Biochemist: A lone tyrosine sits in a loop of this site, among helices rich in glutamate and lysine. The target is a DGC domain protein from Methanobacteriales, and the binder is a nanobody, numbered sequentially along its chain.

Target: MEKNKVALAACSGMSPYGLVSRVASTDTVSETDNTISICMGATSADREGFRNLIRKYPILAVNGCESNCVNKIMKQKGVEVAETINVKEELEKTEYTPNDVSRLDDEGEICVEIIKEKINKKLGEVHDKR

Starting nanobody: QVQLQESGGGLVQPGGSLRLSCAASGFTHDTHLMYWVRQAPEKGLEWVSTIISKNDRTYYKDSVKGRFTVSRDNAKNTLYLQMNSLKPEDAAQYYCATLEVEPHDLYKYRGQGTQVTVSS

Here is the predicted structure of the unmutated complex.
């Protein structure tokens, strides 16, 4: 079995940035064959399968805001993330703002596309280090 | 460096049409967003329309949907904005802009703009 996968762990918060984080991450998992997703709820609840999963692959944390909750949860489980994206920080460098917590409008879809590209570039860096 | 030069602005009557062009060069990455923003006097910068270079998907601010069409000439690296059914509220300085995505940063570039005036 190939061992060159990267685990994406996205913010589960109920904010527009949380929504962008989750959509960008799940789109990436569905569009690539070298990534998997981590359920942050199951990880926080310390379910056995996820205790093992978070130690198996390098983790790309996709946080919605400055609280960096994904990184804090992983640290509580004794795991260091390989790379971090802060969605709000990245989008503040652009002229786009996600506004809807439940549905993506056109601007929200652009935000997702920007974050997906950031994820893909970060994935390239993780693979190149090997 | 990315360089952007807009053209095609002018004076039109309400209901009229204009086509803006933006000559672009100097991209260092395969994937970038190209977009139009506008600024009316004493107002902030307002996003208008975006095209994704990778797949040519287009997005529009609600107030211009059905009236404006963004497009790109892949061979010439030229961005267009076809503006139909122009209204007085569309009058503004229009800027062509681009965003390049890097692993560690985002780079925005914007041209000097072209003026669109709508008056009866």
């Amino acid at each position: 079995m190939e061992k060159n996968k990267v685990a994406l762990a996205a913010c589960s918060g109920m904010s527009p940035y949380g929504l962008v984080s989750r959509v960008a991450s799940t789109d990436t998992v569905s569009e690539t064959d070298n990534t998997i997703s981590i359920c942050m709820g199951a990880t926080s609840a310390d379910r056995e399968g996820f205790r093992n999963l978070i130690r198996k692959y390098p983790i790309l944390a996709v946080n919605g805001c400055e609280s960096n909750c994904v990184n804090k949860i992983m640290k509580q489980k004794g795991v260091e993330v390989a790379e971090t994206i802060n969605v709000k920080e990245e989008l503040e460098k652009t002229e786009y703002t996600p506004n809807d917590v439940s549905r993506l409008d056109d601007e929200g879809e652009i935000c997702v596309e920007i974050i997906k590209e950031k994820i893909n570039k970060k994935l390239g860096e993780v693979h190149d280090k090997r | 460096q990315v360089q952007l030069q807009e053209s095609g602005g002018g004076l039109v009557q309400p209901g009229g049409s204009l086509r803006l062009s933006c000559a672009a060069s100097g991209f260092t990455h395969d994937t970038h967003l190209m977009y139009w923003v506008r600024q009316a006097p004493e107002k902030g910068l307002e996003w208008v329309s975006t095209i994704i270079s990778k797949n040519d998907r287009t997005y529009y601010k609600d107030s211009v949907k059905g009236r404006f069409t963004v497009s790109r000439d892949n061979a010439k690296n030229t961005l267009y904005l076809q503006m139909n059914s122009l209204k007085p509220e569309d009058a503004a300085q229009y800027y062509c802009a681009t965003l390049e995505v890097e692993p560690h940063d985002l780079y925005k570039y914007r041209g000097q703009g072209t003026q669109v005036t709508v008056s009866s």

Structural biologist: Every structure here is predicted, and every verdict on binding is computed from those models, not measured. Each variant is compared with the template, the best design so far.

Biochemist: What does p.Tyr59Arg do in the binder's CDR2?

Structural biologist: Tyr59 lies against the target's Asp106, Glu109 and Ile110. With arginine, the modelled interface deteriorates sharply, and no reliable pose emerges. Despite the nearby acids, a positive charge apparently cannot replace the ring's packing.

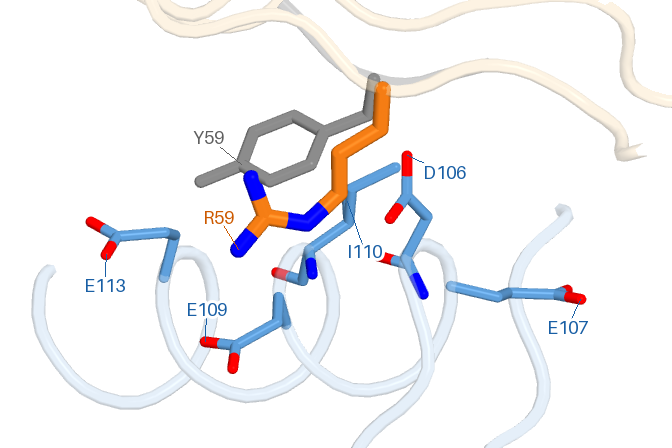
The p.Tyr59Arg variant laid onto the template's pose, with the old side chain gray, the new one orange, and target residues including Asp106, Glu109 and Ile110 blue. In every panel, a dashed line is a polar contact in that particular model; the description keeps to bonds found in a majority of the models.

Biochemist: And p.Lys54His, in the same loop?

Structural biologist: Lys54 only grazes target Glu117. The modelled interface holds steady. Histidine hydrogen-bonds to target Glu113, which binder Ile52 now touches, while binder Thr31 leaves Glu117. These shifts may cancel out, and the template keeps lysine.

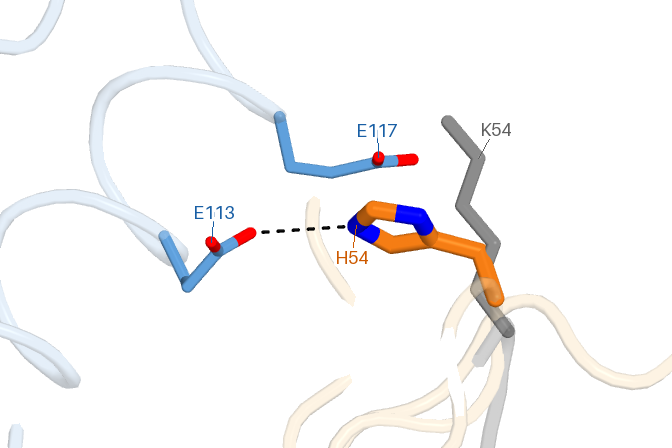
The p.Lys54His substitution beside target Glu113 and Glu117.

Biochemist: What about p.Leu106Met in CDR3?

Structural biologist: Leu106 rests against target Glu90, Lys93 and Lys118. Here the modelled interface improves, and this variant becomes the template. Methionine keeps Glu90 and Lys118 and trades Lys93 for target Ile114. Its shape may fit better among the hydrocarbon parts of these side chains, though no single contact clearly explains the gain.

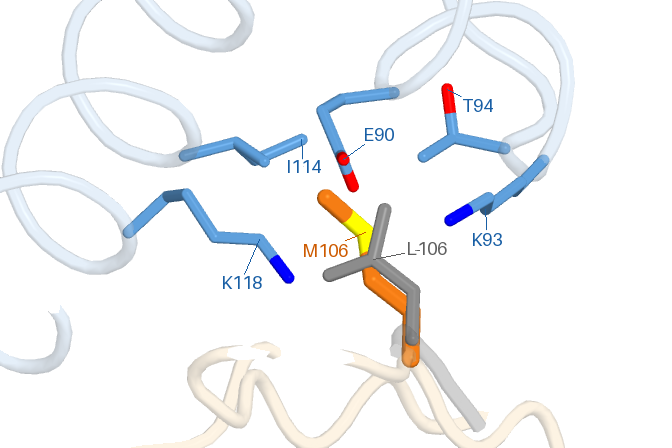
The p.Leu106Met substitution among target Glu90, Lys93, Ile114 and Lys118.

Biochemist: Next door, how does p.Asp105Tyr fare?

Structural biologist: Asp105 makes a backbone hydrogen bond with target Lys118. The modelled interface deteriorates badly, leaving no dependable placement. Tyrosine could make the same backbone bond, so its bulk or the lost charge may be unsettling CDR3.

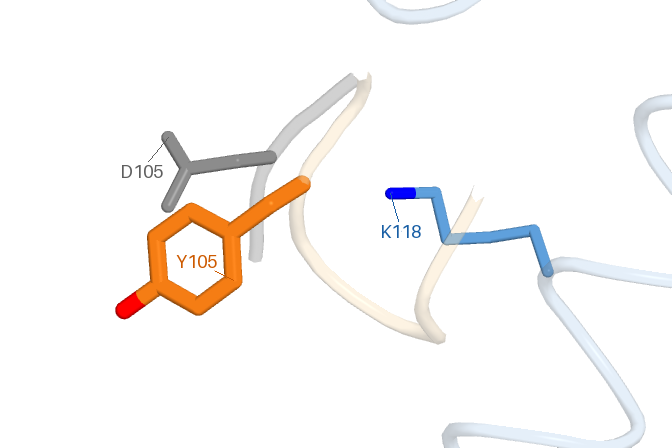
The p.Asp105Tyr variant overlaid on the template's pose, near target Lys118.

Biochemist: In CDR1, what follows from p.Tyr35Trp?

Structural biologist: Tyr35 hydrogen-bonds to target Glu95 and touches both it and Tyr96, the target's loop tyrosine. A large deterioration follows, with no convincing model of the complex. The indole lacks the hydroxyl and may also be too wide.

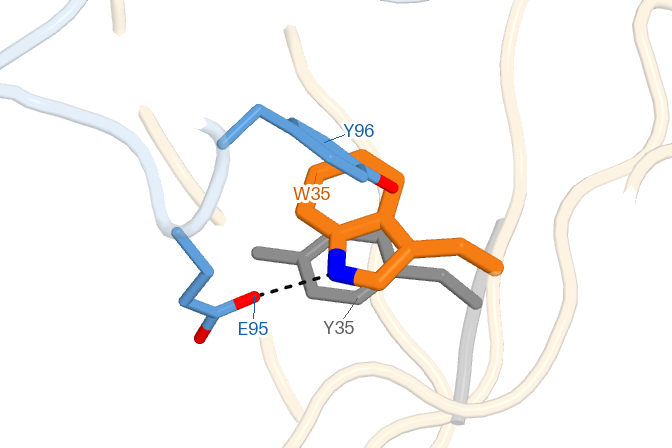
The p.Tyr35Trp substitution beside target Glu95 and Tyr96.

Biochemist: And p.Thr31Ser, also in CDR1?

Structural biologist: Thr31 leans on target Glu117. The modelled interface is essentially unchanged. Serine makes no lasting contact, which suggests that threonine's contributes little. The template stays as it is.

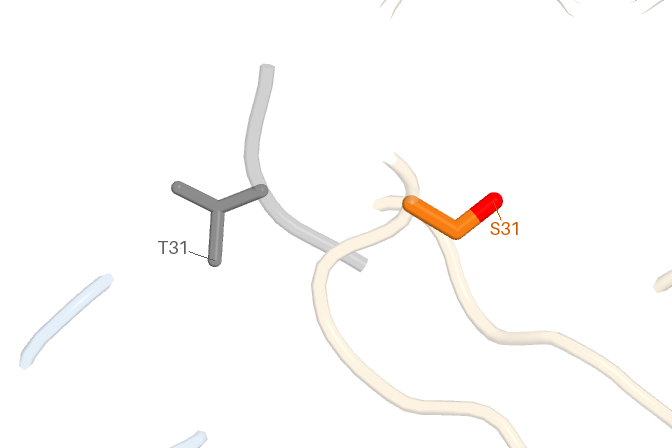
The p.Thr31Ser site, with the template laid onto the variant's pose and no target residue close enough to draw.

Biochemist: What happens with p.Tyr35Phe?

Structural biologist: This keeps the ring that meets target Glu95 and Tyr96 and removes the hydroxyl. The modelled interface deteriorates severely, and the pose becomes uncertain. Since neither alternative ring serves, the hydrogen bond to Glu95 probably matters.

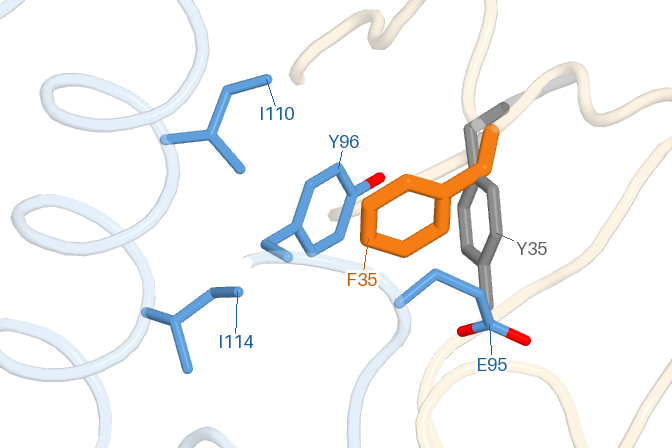
The p.Tyr35Phe variant on the template's pose, with target Glu95, Tyr96, Ile110 and Ile114.

Biochemist: How about p.Val101Glu in CDR3?

Structural biologist: Val101 sits against target Glu117 and Lys118. The modelled interface deteriorates. Glutamate forms salt bridges with target Lys118 and Lys121 but lies near the like-charged Glu117. Binder Lys108 and Arg110 gain contacts with target Thr94 and Glu95, respectively, while binder Pro103 loses target Lys121, Lys122 and Glu125. Repulsion and a displaced loop plausibly outweigh the new bridges.

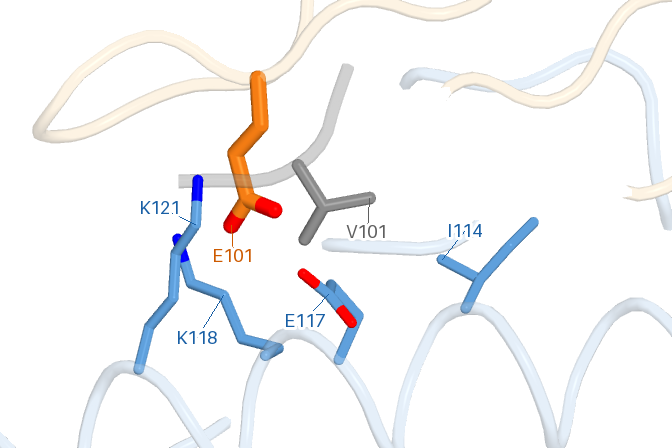
The p.Val101Glu substitution facing target Glu117, Lys118 and Lys121.

Biochemist: What does p.Leu33Ile do in CDR1?

Structural biologist: Leu33 touches target Ile114. With its isomer, the modelled interface deteriorates steeply, and the nanobody finds no settled position. Both residues are hydrophobic, so shape is the likely issue: isoleucine branches closer to the backbone.

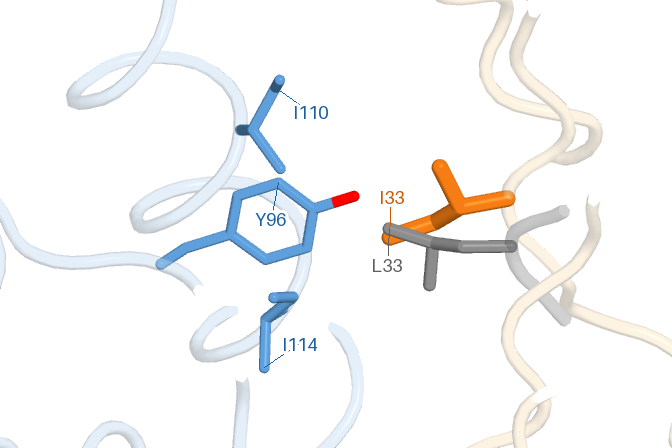
The p.Leu33Ile substitution near target Tyr96, Ile110 and Ile114.

Biochemist: And p.Val101His?

Structural biologist: This replaces the valine lying on target Glu117 and Lys118, and the modelled interface deteriorates. Histidine touches target Glu117 and Lys121, but binder Glu102 and Pro103 lose their backbone hydrogen bonds to target Lys118 and Lys122. As with glutamate, a larger, polar residue seems to disturb the adjoining loop.

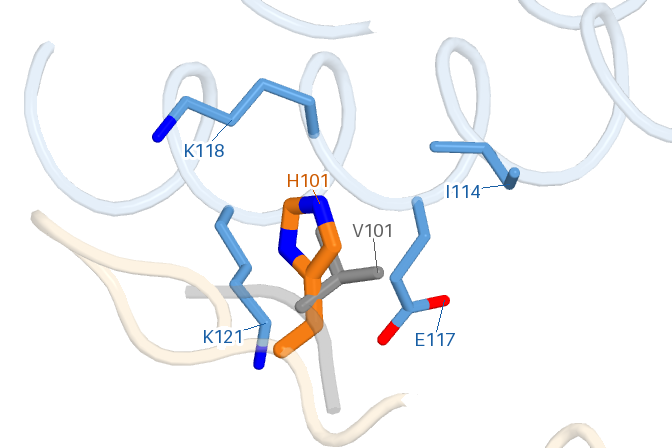
The p.Val101His substitution facing target Glu117, Lys118 and Lys121.

Biochemist: What comes of p.Tyr59Trp?

Structural biologist: Tyr59 spans target Asp106, Glu109 and Ile110. The modelled interface deteriorates greatly, with no trustworthy pose. Taken with arginine, this suggests that the spot suits tyrosine's particular size and shape, and that aromatic character is not enough.

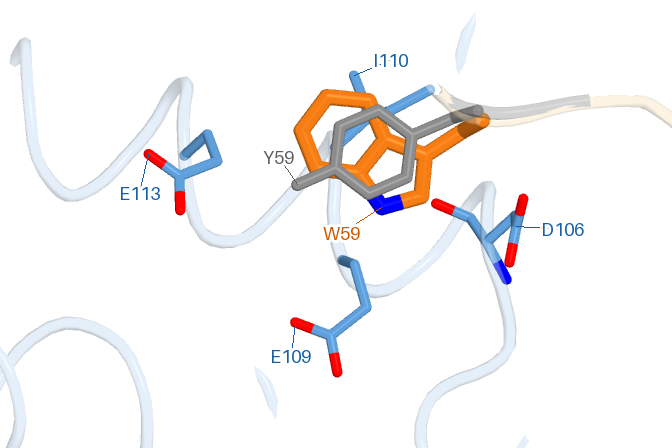
The p.Tyr59Trp variant on the template's pose, with target Asp106, Glu109 and Ile110.

Biochemist: How does p.Met106Arg compare?

Structural biologist: Met106 nestles among target Glu90, Ile114 and Lys118. Arginine brings a marked deterioration, and the complex cannot be modelled reliably. It might pair with Glu90, but its charge is probably unwelcome beside an isoleucine and the surrounding lysines.

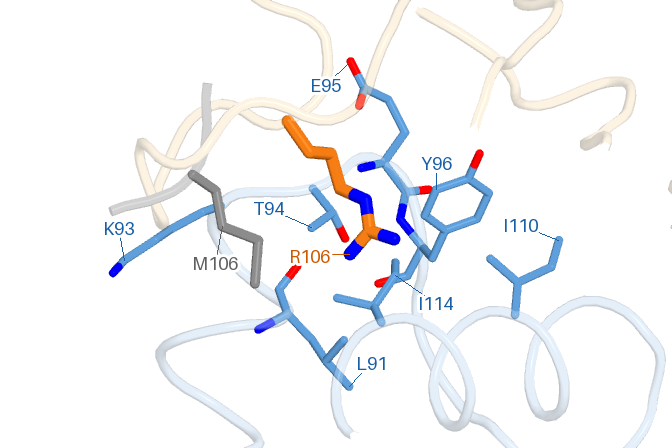
The p.Met106Arg variant on the template's pose, with target residues including Lys93, Thr94 and Ile114.

Biochemist: What about p.His32Leu in CDR1?

Structural biologist: His32 has no consistent contact with the target. With leucine the modelled interface improves, so this variant becomes the template. Leu32 reaches target Ile114 and Glu117, and binder Leu33 now meets target Tyr96, although binder Lys54 loses a salt bridge to Glu117. The broader nonpolar contact likely more than repays that loss.

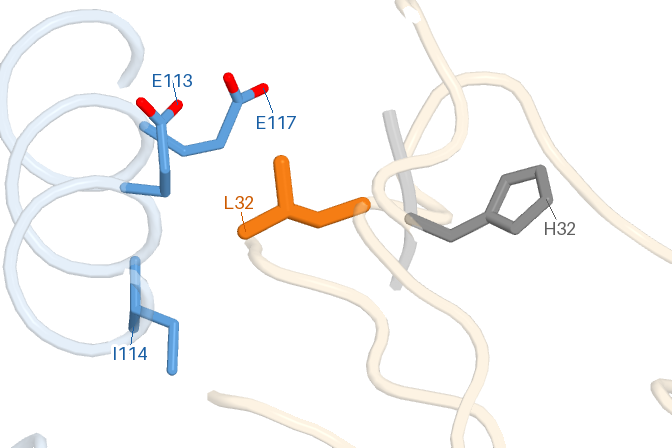
The p.His32Leu substitution beside target Glu113, Ile114 and Glu117.

Biochemist: And p.Pro103Glu in CDR3?

Structural biologist: Pro103 touches target Lys121 and Glu125 and makes a backbone hydrogen bond with Lys122. The modelled interface comes out about level. Glutamate keeps both packing contacts, loses that bond and brings like charge near Glu125. The proline ring therefore seems dispensable, though the template retains it.

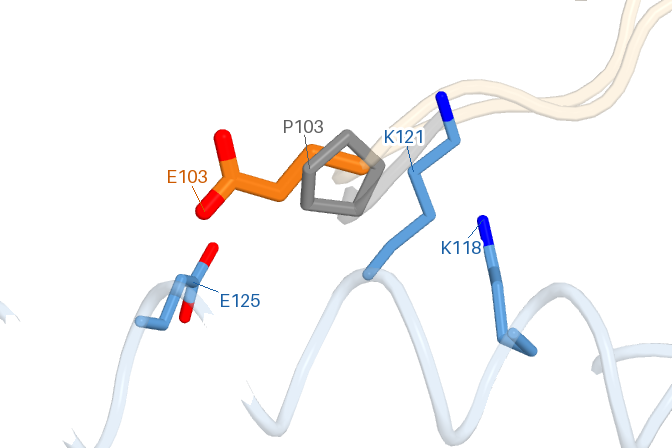
The p.Pro103Glu substitution near target Lys118, Lys121 and Glu125.

Biochemist: What is the effect of p.Leu33Lys?

Structural biologist: Leu33 now contacts both Tyr96 and Ile114 on the target. The modelled interface deteriorates drastically, and no credible pose remains. Lysine loses leucine's shape and would presumably bury a charge in a nonpolar patch.

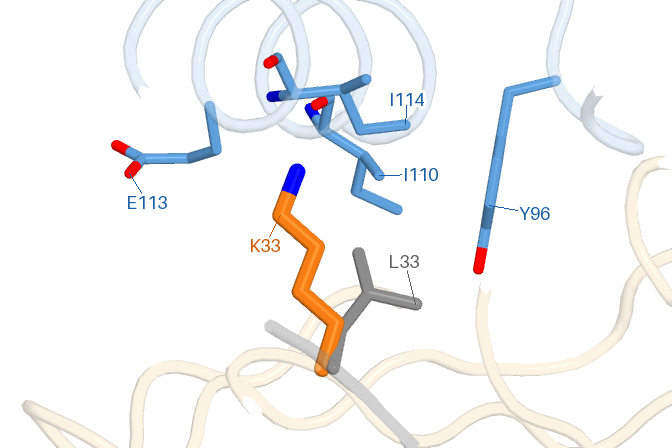
The p.Leu33Lys variant on the template's pose, with target Tyr96, Ile110, Glu113 and Ile114.

Biochemist: And of p.Leu99Ser in CDR3?

Structural biologist: Leu99 presses on target Thr94 and Ile114. The deterioration is again large, with the binder's placement unresolved. Small, polar serine probably leaves a gap where leucine covers the target.

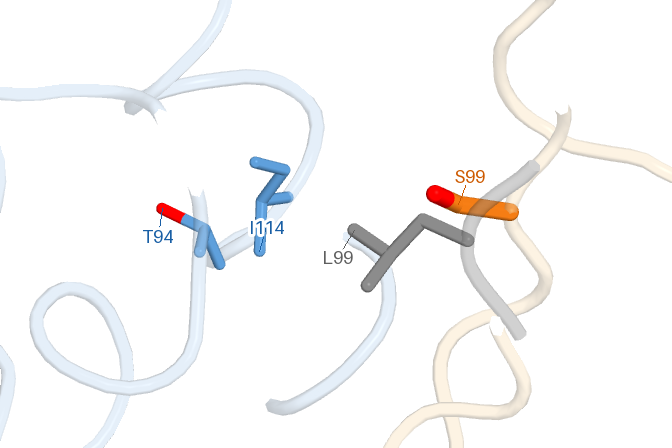
The p.Leu99Ser substitution beside target Thr94 and Ile114.

Biochemist: How does p.Met106Ile fare?

Structural biologist: In this template, Met106 touches target Glu90, Lys93, Thr94, Ile114 and Lys118. The modelled interface neither improves nor deteriorates appreciably. Isoleucine keeps all but Ile114, while binder Pro103 gains a backbone hydrogen bond to Lys118 and binder Asp105 a salt bridge with Lys93. Those may compensate, so the position seems to accept more than one nonpolar shape. Methionine stays.

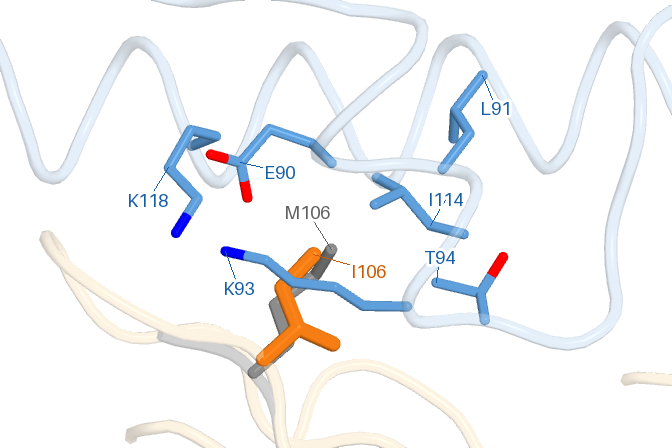
The p.Met106Ile substitution among target Glu90, Lys93, Thr94, Ile114 and Lys118.

Biochemist: What does p.Pro103Tyr do?

Structural biologist: Pro103 lies along target Lys121 and Glu125, its backbone bonded to Lys122. The modelled interface deteriorates heavily. Tyrosine only brushes Lys121, and binder Val101, Glu102 and Asp105 all lose target Lys118. Binder His104 gains a backbone bond to that lysine, and binder Lys54 a salt bridge with target Glu113. Since glutamate is tolerated here, the bulky ring is the likelier cause of the rearrangement than the loss of proline.

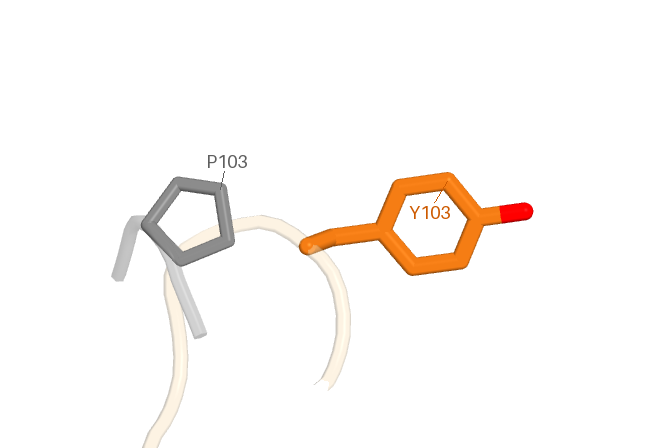
The p.Pro103Tyr site, with the template laid onto the variant's pose and no target residue close enough to draw.

Biochemist: Which design ranks highest overall?

Structural biologist: The one carrying p.His32Leu/p.Leu106Met, whose modelled interface is greatly improved over the start and is predicted with confidence.

Its sequence: QVQLQESGGGLVQPGGSLRLSCAASGFTHDTLLMYWVRQAPEKGLEWVSTIISKNDRTYYKDSVKGRFTVSRDNAKNTLYLQMNSLKPEDAAQYYCATLEVEPHDMYKYRGQGTQVTVSS

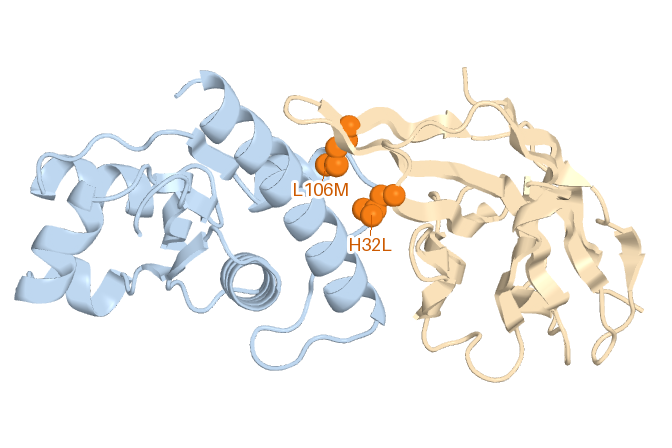
The whole final complex, with the target pale blue, the binder pale orange, and binder Leu32 and Met106 as orange spheres.

Biochemist: So what does this target want from a binder?

Structural biologist: The predictions favor nonpolar side chains gathered around target Ile114: leucines at binder positions 32, 33 and 99, with methionine or isoleucine nearby at 106. They also favor two binder tyrosines, Tyr35 to hydrogen-bond with target Glu95 and Tyr59 to cover target Asp106, Glu109 and Ile110. In CDR3, they prefer a compact valine at 101 and aspartate at 105, with the loop's backbone bonded to target Lys118 and Lys122. Binder Trp47 and Thr50 also meet target Tyr96 and Ile110, but no variant tests them.

Binder positions 31 and 54 show some latitude, and 103 accepts glutamate. The models argue against positive charge at 33, 59 or 106, tyrosine at 103 or 105, larger polar residues at 101, and a small polar one at 99. Even conservative substitutions at 33, 35 and 59 are costly. For all the charge on this surface, predicted binding appears to depend more on close fit than on extra salt bridges.